# Side-chain swaps in a minibinder against a SPOR domain-containing protein

A methionine projected from a helix of the target, a SPOR domain-containing protein from Bacillota, and a 63-residue minibinder gathered hydrophobic side chains around it.

Target sequence: MKKKGMLIFTFLMLLCNTLTMYYVNRALKQEINIYVVQVGRYKEKANAENTMKQIEELGYKSSMYQDQEYVVITDIFIKQKEAHQQAKEIAEKGNTCVVKEYFIDDRYQENIEKKEYNAIYQFLKTN

Starting binder: QSFTEDQELILEDAAEKAYSKDPKAKEHARRKIINAYRQELQEENPNLAFLFMLEYLMFIAAQ

The predicted pose of the binder on its target:
Amino acid sequence: MKKKGMLIFTFLMLLCNTLTMYYVNRALKQEINIYVVQVGRYKEKANAENTMKQIEELGYKSSMYQDQEYVVITDIFIKQKEAHQQAKEIAEKGNTCVVKEYFIDDRYQENIEKKEYNAIYQFLKTN
Amino acid sequence: QSFTEDQELILEDAAEKAYSKDPKAKEHARRKIINAYRQELQEENPNLAFLFMLEYLMFIAAQ
Repeated sequence: MKKKGMLIFTFLMLLCNTLTMYYVNRALKQEINIYVVQVGRYKEKANAENTMKQIEELGYKSSMYQDQEYVVITDIFIKQKEAHQQAKEIAEKGNTCVVKEYFIDDRYQENIEKKEYNAIYQFLKTN
Repeated sequence: QSFTEDQELILEDAAEKAYSKDPKAKEHARRKIINAYRQELQEENPNLAFLFMLEYLMFIAAQ
């Protein structure tokens, strides 16, 4: 195959792949990754509330939602590194926590950036 | 601009899970790759977006 023919073929393949990905991406469900810093899960609400008080004394906001148990979280992040950094800081102060990953509709990106998590808790209960 | 730790983890996860027998692990990896592609587009990083586009296409082809 001649040198010019290889260049044209390579360019067409790249263009075709780019157009394909553009349309595939538009057809796929539009979601983002989110990372939830979870401090604990408790069967009794009083234990969850005690943990929330401890976390707030450390200077972090805390929230609670319920599925089968009472779940205490501090924050929700879009960037994994930021979630792990906060979890590390909390662990260094004597509280264990885990970073949990979810896929959520991208409409909630602004809510996370504004730290308005109520709608997201409804999602977390069922996922 | 160099790769972040998050980007490297996504690429490593994709390589590991391309041949996994666990369909949930494969779907999780696929979703991570497409979301990385979208994030790089949103941040206007075309070279990184192209990398994740290639990773996505290679992942799909391995299925």

That methionine, the target's Met21, met the binder's second and third helices. The second helix also reached target strands bearing Glu31, Asn33, Glu101 and Phe103, while the first lay against the target's Gln80 and Lys81.

Every structure and outcome here reflects a computer model's reading of the interface rather than a laboratory measurement. Each step swapped binder residues in the current lead, initially the starting design, and only improvements were carried forward.

## 1. Arginine 38 to glutamate

On the binder's second helix, Arg38 hydrogen-bonded to the target's Asn25 side chain and the backbone of Asn25 and Lys29, and rested against Gln30. The swap was expected to reduce affinity. Glu38 only grazed Asn25 and Gln30, and the binder shifted. Glutamate is shorter and cannot donate hydrogen bonds to backbone carbonyls, which probably explained the loss.

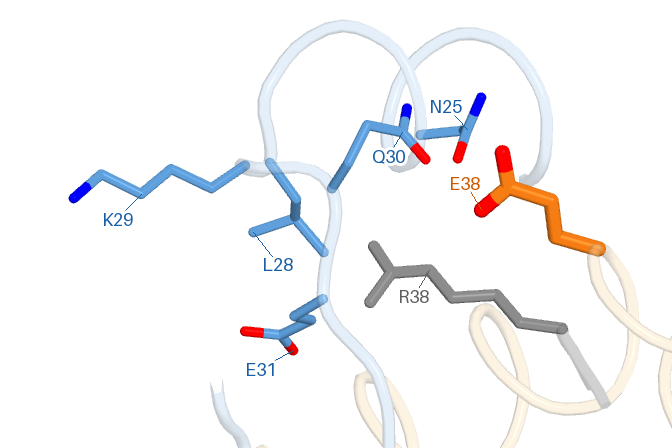
Arginine 38 (gray, old) to glutamate (orange, new), with target residues including Asn25, Lys29 and Gln30 in blue. Each close-up shows one of several predicted models, with close polar atoms joined by dashes; the text goes by what most predictions agree on, which may be fewer bonds.

## 2. Arginine 31 to alanine, tyrosine 37 to phenylalanine, arginine 38 to lysine

Arg31 formed a salt bridge with the target's Glu31 and lay against Phe103, Tyr37 touched target Met21 and Asn25, and Arg38 supplied its hydrogen bonds. Computed binding went down sharply, and no reliable placement emerged. Losing both arginines may have stripped away too much polar contact, though the swaps could not be judged separately.

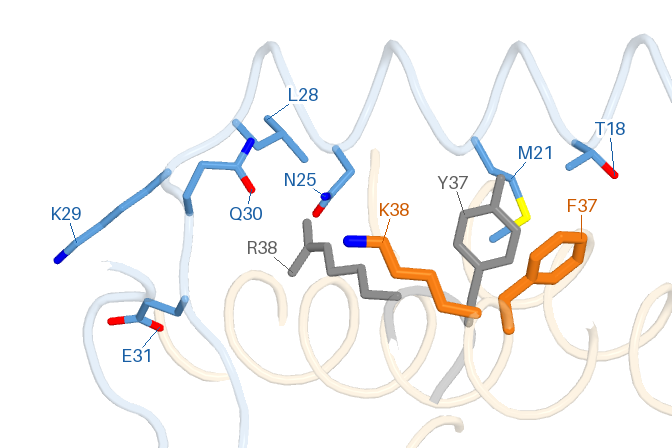
Arginine 38 to lysine and tyrosine 37 to phenylalanine, near target Met21, Asn25 and Lys29.

## 3. Glutamate 43 to leucine

Glu43 sat in a binder loop, just brushing the target's Lys79. Replacing it was predicted to be very damaging. Leu43 made no lasting contact, and the binder moved, gaining contacts at target Gln80 and Lys81 while losing some at Asn25 and Ile32. Perhaps a loose charge attraction had helped position it, but so faint a contact explained little.

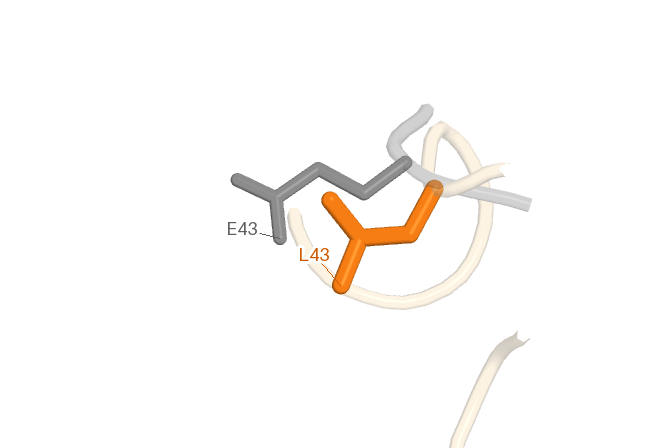
Glutamate 43 to leucine, with the old binder overlaid on the new pose.

## 4. Glutamate 27 to lysine, glutamine 42 to glutamate, methionine 53 to isoleucine

On the second helix, Glu27 had no stable partner and Gln42 grazed the target's Gln109. On the third, Met53 lay across target Asn17, Thr18 and Met21. Together the swaps were expected to reduce affinity greatly. The binder's position became uncertain, and either the altered charges or isoleucine's branched shape could have contributed.

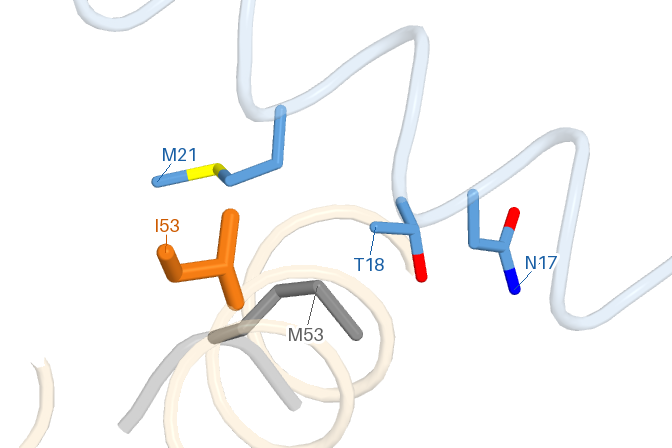
Methionine 53 to isoleucine, overlaid on the earlier pose beside target Asn17, Thr18 and Met21.

## 5. Glutamine 42 to glutamate

This step isolated the swap at Gln42, with its light touch on the target's Gln109. Computed binding fell steeply, leaving no dependable model of the complex. The two side chains are nearly the same shape, so the added negative charge or the lost hydrogen-bond donor was the likely cause.

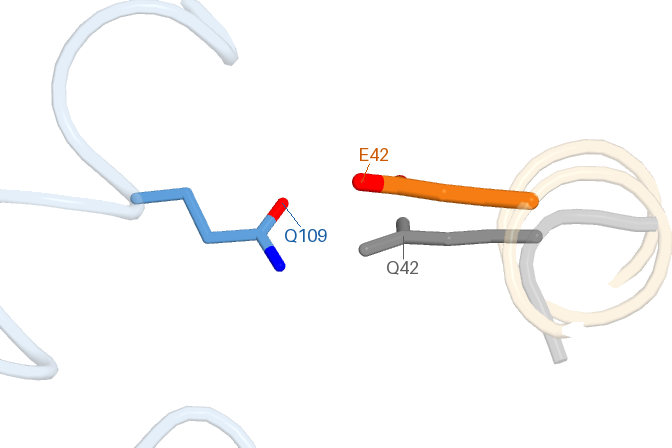
Glutamine 42 to glutamate, beside target Gln109.

## 6. Tyrosine 37 to arginine, arginine 38 to leucine, phenylalanine 50 to leucine

Tyr37 and Arg38 both met the target's Asn25, while Phe50, on the third helix, touched target Leu14. The combination was predicted to be severely damaging, and its contacts could not be read with confidence. Leucine cannot reproduce arginine's hydrogen bonds, and a charge beside target Met21 may have added to the cost.

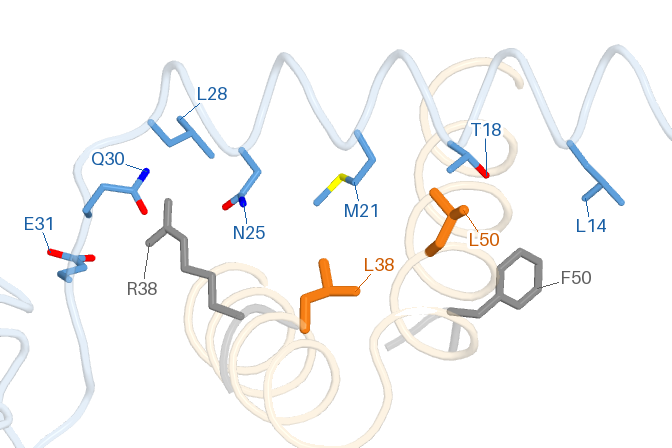
Arginine 38 to leucine and phenylalanine 50 to leucine, overlaid on the earlier pose near target Leu14, Met21 and Asn25.

## 7. Arginine 31 to valine, asparagine 35 to glutamine, arginine 38 to lysine

Between the two arginines on the second helix, Asn35 hydrogen-bonded to the target's Asn33 and nestled against Glu31 and Ile32. Computed binding went down. In a shifted arrangement, Val31 touched target Leu28, Glu31, Ile32 and Phe103, and Gln35 bonded to the target backbone at Asn33 and Ile78. Lys38 kept only the bond to target Asn25's side chain. The new contacts apparently did not repay losses that included Arg31's salt bridge and Arg38's backbone bonds.

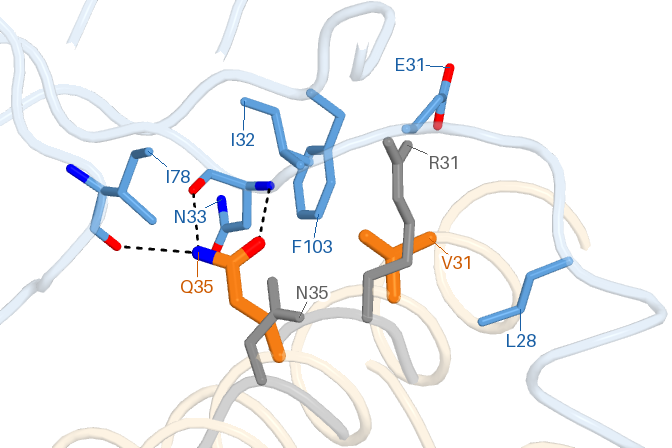
Arginine 31 to valine and asparagine 35 to glutamine, with the old binder overlaid on the new pose near target Glu31, Asn33 and Phe103.

## 8. Isoleucine 34 to phenylalanine

Ile34, on the second helix, fitted against the target's Met21, Asn25 and Leu28. Phenylalanine was expected to reduce affinity markedly, and no trustworthy arrangement was found. Its broad, rigid ring may have been too bulky for the space.

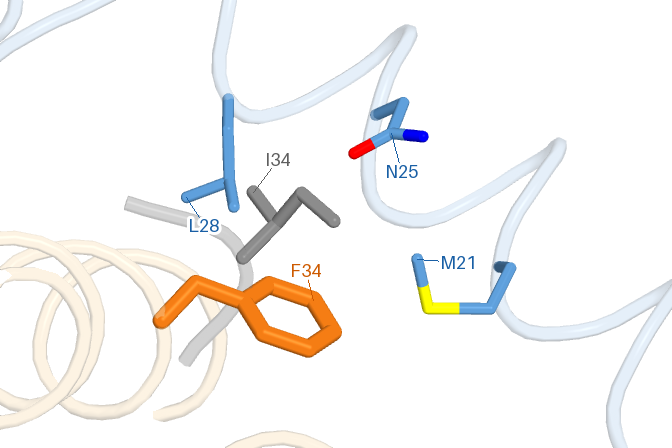
Isoleucine 34 to phenylalanine, among target Met21, Asn25 and Leu28.

## 9. Isoleucine 34 to methionine

The same isoleucine, facing target Met21, Asn25 and Leu28, gave way to an unbranched side chain. Computed binding went up, and this design became the current lead. Met34 touched the same residues, suggesting that its flexible chain followed the largely hydrophobic surface more closely.

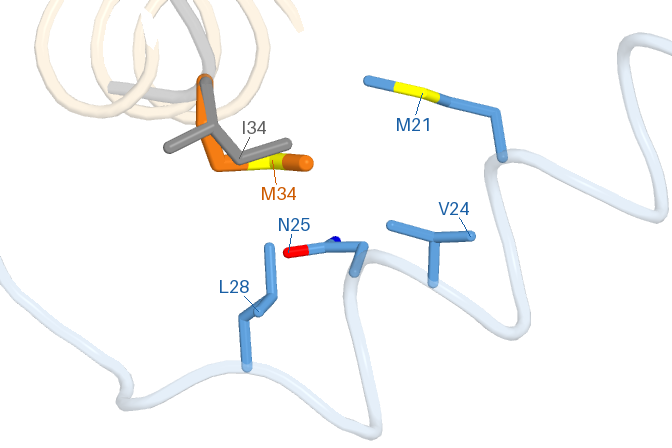
Isoleucine 34 to methionine, among target Met21, Val24, Asn25 and Leu28.

## 10. Glutamate 5 to asparagine, asparagine 35 to glutamine, glutamine 39 to histidine

Glu5, on the first helix, leaned on the target's Lys81. Asn35 bonded to target Asn33, and Gln39 skimmed target Ile78 and Lys79. The set was predicted to be highly damaging and gave no reliable complex. Glutamine at 35 had again accompanied a setback, perhaps through its extra length, but it was never tested alone.

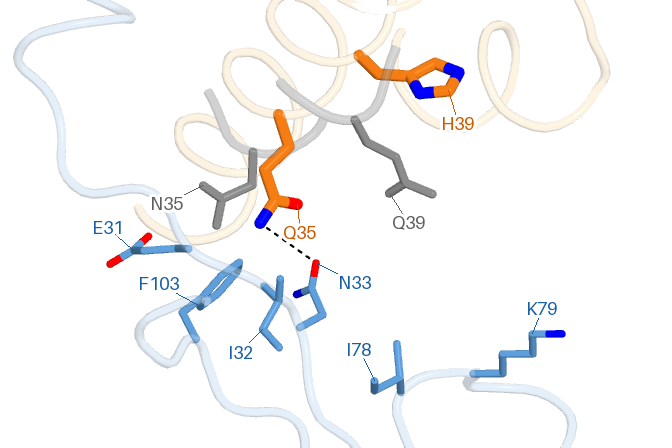
Asparagine 35 to glutamine and glutamine 39 to histidine, near target Asn33, Ile78 and Lys79.

## 11. Glutamate 5 to leucine, aspartate 6 to glutamate, arginine 38 to proline

Glu5 touched the target's Lys81, Asp6 hydrogen-bonded to the target backbone at Gln80 and Lys81, and Arg38 did so at Asn25 and Lys29. Computed binding dropped a long way, with the placement unresolved. Proline removes arginine's donors and tends to break helices, making it a plausible but unproven culprit.

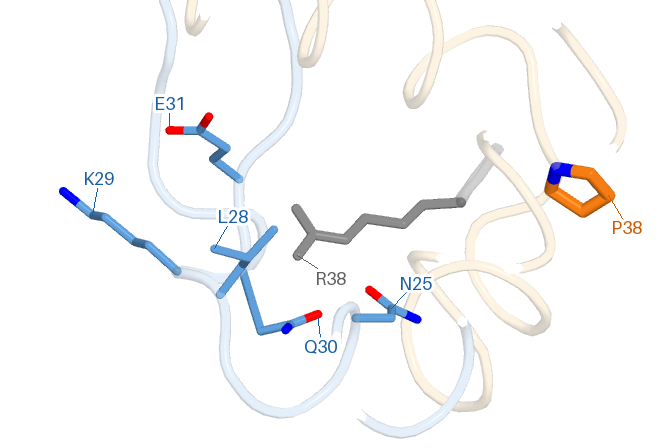
Arginine 38 to proline, overlaid on the earlier pose near target Asn25, Lys29 and Gln30.

## 12. Methionine 53 to leucine

Met53 spanned the target's Asn17, Thr18 and Met21. This conservative swap was expected to reduce affinity substantially. The binder could not be placed securely, possibly because a shorter, branched chain lacked methionine's reach and pliancy.

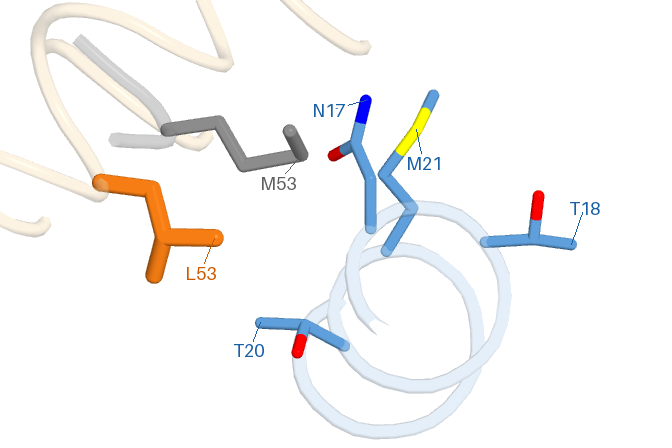
Methionine 53 to leucine, beside target Asn17, Thr18, Thr20 and Met21.

## 13. Isoleucine 10 to threonine

Ile10, on the first helix, had no consistent contact with the target. Threonine was predicted to be strongly damaging in this background, and no clear binding arrangement survived. The interface contacts offered no explanation.

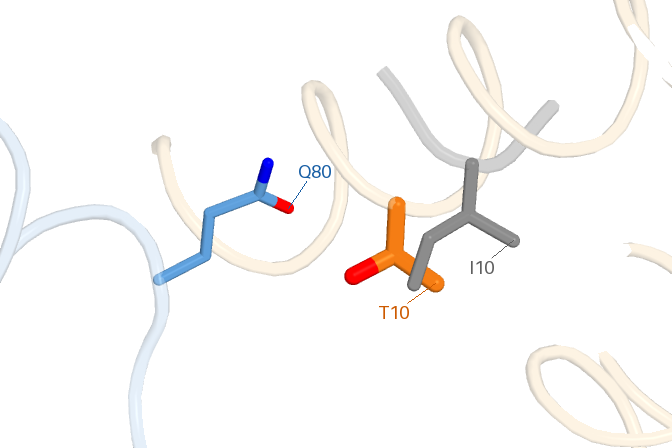
Isoleucine 10 to threonine, with target Gln80.

## 14. Arginine 31 to alanine, glutamine 42 to asparagine, tyrosine 56 to tryptophan

In the current lead, Arg31 paired with target Glu31, Gln42 hydrogen-bonded to target Gln109, and Tyr56, on the third helix, covered target Met21 and Val24. Computed binding went far down. Ala31 still touched Glu31 and Phe103 but formed no salt bridge, Asn42 had no steady partner, and Trp56 met target Met13 instead. The binder shifted and lost Asp6's bonds to the target backbone. Shorter polar reach and a larger ring may both have contributed.

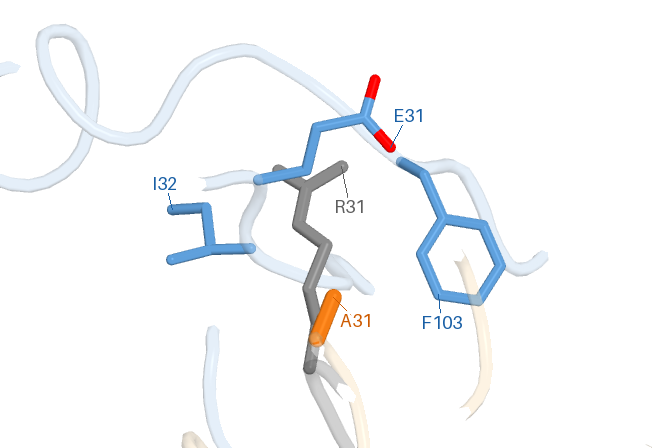
Arginine 31 to alanine, with the old binder overlaid on the new pose near target Glu31, Ile32 and Phe103.

## 15. Histidine 28 to lysine, methionine 34 to alanine, glutamine 42 to glycine

Along the second helix, His28 bonded to the target's Glu101 and touched Phe103, Met34 lay against target Met21, Asn25 and Leu28, and Gln42 bonded to target Gln109. A large reduction in affinity was expected, and the complex was too uncertain to interpret. Alanine probably left a hollow, while glycine may have loosened the helix.

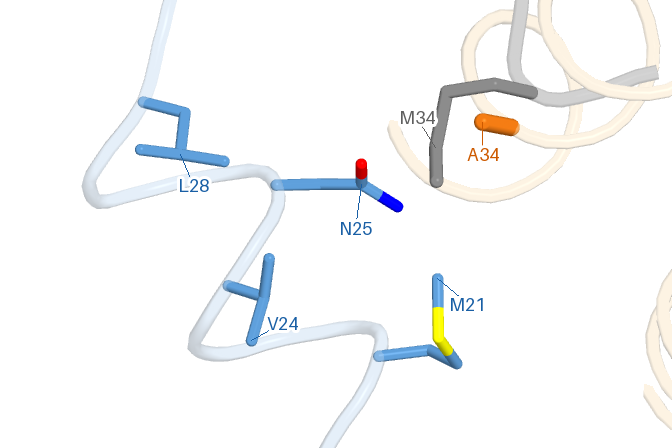
Methionine 34 to alanine, among target Met21, Val24, Asn25 and Leu28.

## 16. Arginine 38 to serine

Arg38 stretched to the target's Asn25 and the loop beyond it. Serine was predicted to be very damaging, with no convincing placement. Its hydroxyl can donate a hydrogen bond but presumably fell well short of those partners.

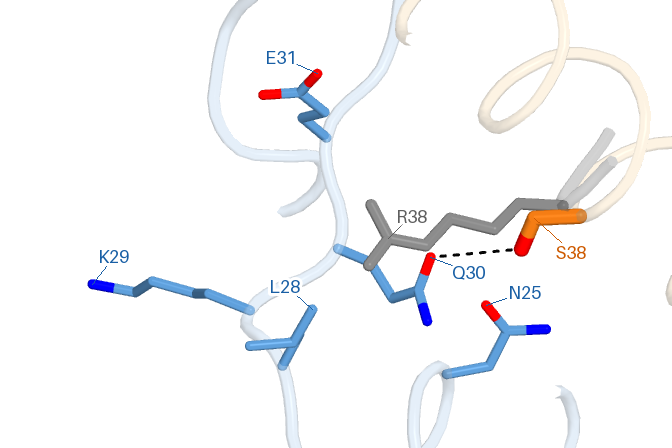
Arginine 38 to serine, near target Asn25, Lys29 and Gln30.

## 17. Asparagine 35 to glutamate

Asn35 sat against the target's Glu31 and Ile32 while bonding to Asn33. Computed binding went down heavily, and the new contacts were unresolved. A longer, negatively charged side chain was probably unwelcome so close to target Glu31.

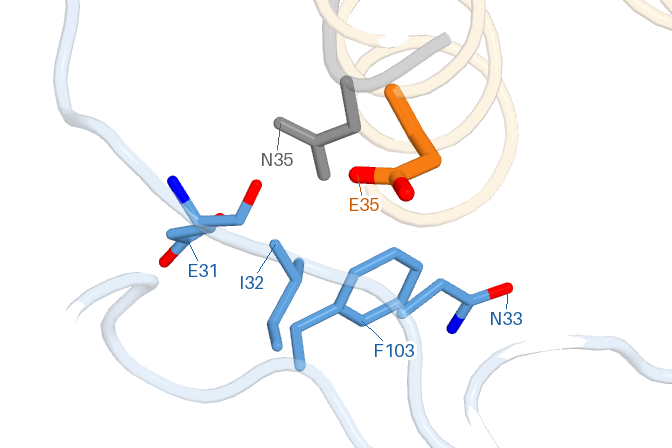
Asparagine 35 to glutamate, beside target Glu31, Ile32 and Asn33.

## 18. Alanine 14 to serine, glutamine 39 to arginine, glutamine 42 to lysine

Ala14, on the first helix, had no regular target partner. Gln39 brushed target Ile78 and Lys79, and Gln42 bonded to target Gln109. The swaps were predicted to be tolerated, with essentially no change, and were not kept. Ser14 stayed unengaged, Arg39 grazed Ile78, and Lys42 preserved the bond to Gln109, consistent with position 42 suiting a long hydrogen-bond donor.

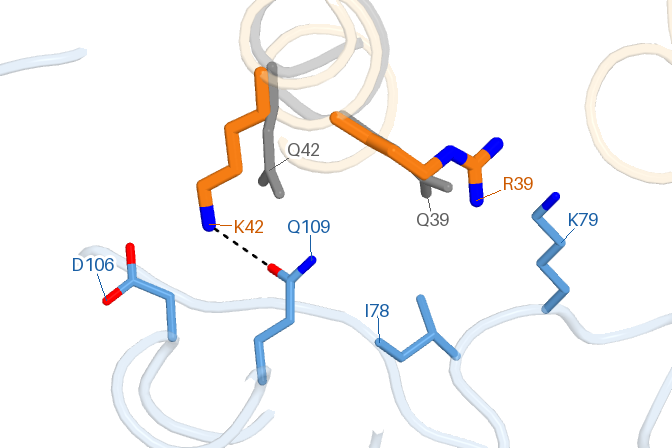
Glutamine 42 to lysine and glutamine 39 to arginine, near target Ile78, Lys79, Asp106 and Gln109.

## 19. Isoleucine 10 to threonine, asparagine 45 to glutamate, alanine 62 to leucine

Ile10 on the first helix, Asn45 in a loop and Ala62 on the third helix all lacked steady target contacts. The combination was expected to enhance affinity greatly and became the current lead.

Thr10 and Glu45 found no lasting partners, and Leu62 only skimmed the target's Thr20 and Val24. Elsewhere, binder Leu9 gained target Gln80 and binder Met34 gained target Val24, though binder Asp13 approached the like-charged target Glu101. The binder's Asp6, Phe50 and Met53 lost their packing against target Gln80, Leu14 and Met21, respectively. The benefit may have come from this rearrangement, since the swapped residues' own contacts did not explain it. Threonine 10 alone had been predicted to be strongly damaging, so its effect apparently depended on, or was outweighed by, its companions.

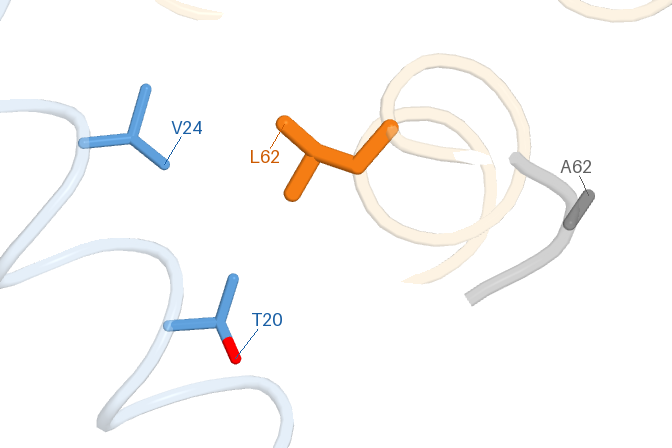
Alanine 62 to leucine, with the old binder overlaid on the new pose beside target Thr20 and Val24.

## What the target wanted from a binder

The best design came from step 19 and carried Thr10, Met34, Glu45 and Leu62. Its interface was modelled with confidence, and its computed binding was far above that of the start.

Final binder: QSFTEDQELTLEDAAEKAYSKDPKAKEHARRKIMNAYRQELQEEEPNLAFLFMLEYLMFIALQ

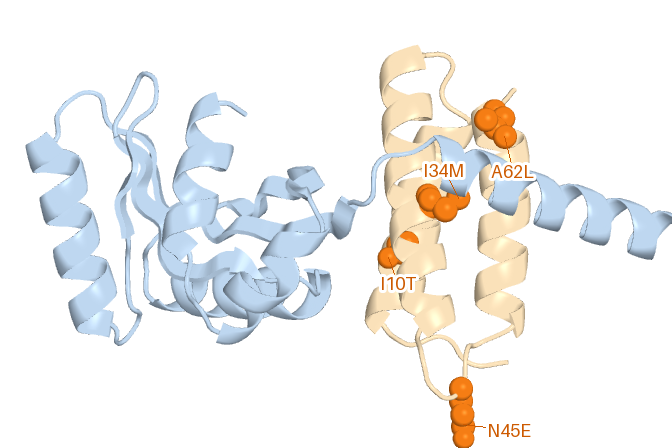
The final complex, with the target pale blue, the binder pale orange and side chains that differ from the start as orange spheres.

The predictions favored an interface centered on the binder's second helix. At position 34 they preferred flexible, hydrophobic methionine against the target's Met21, Val24, Asn25 and Leu28. At 38 they favored arginine, whose long reach brought hydrogen-bond donors to the target backbone, and every design that replaced it fared worse. The best design also retained a compact, neutral Asn35 facing target Asn33, with His28, Arg31 and Lys32 complementing the target's Glu31, Glu101 and Phe103, although those three binder residues were never swapped alone.

On one flank, binder Glu5, Asp6 and Leu9 supplied charge pairing, hydrogen bonds and packing around target Gln80 and Lys81. On the other, binder Phe52, Glu55 and Met58 had taken over the third helix's contacts with the target helix, suggesting that this side allowed more than one arrangement.

The predictions argued against phenylalanine at binder position 34, glutamate at 35, 38 or 42, serine at 38, and leucine at 43 or 53. They also cautioned against treating residues with little target contact as free to change, since swaps there produced both large predicted losses and the largest predicted gain.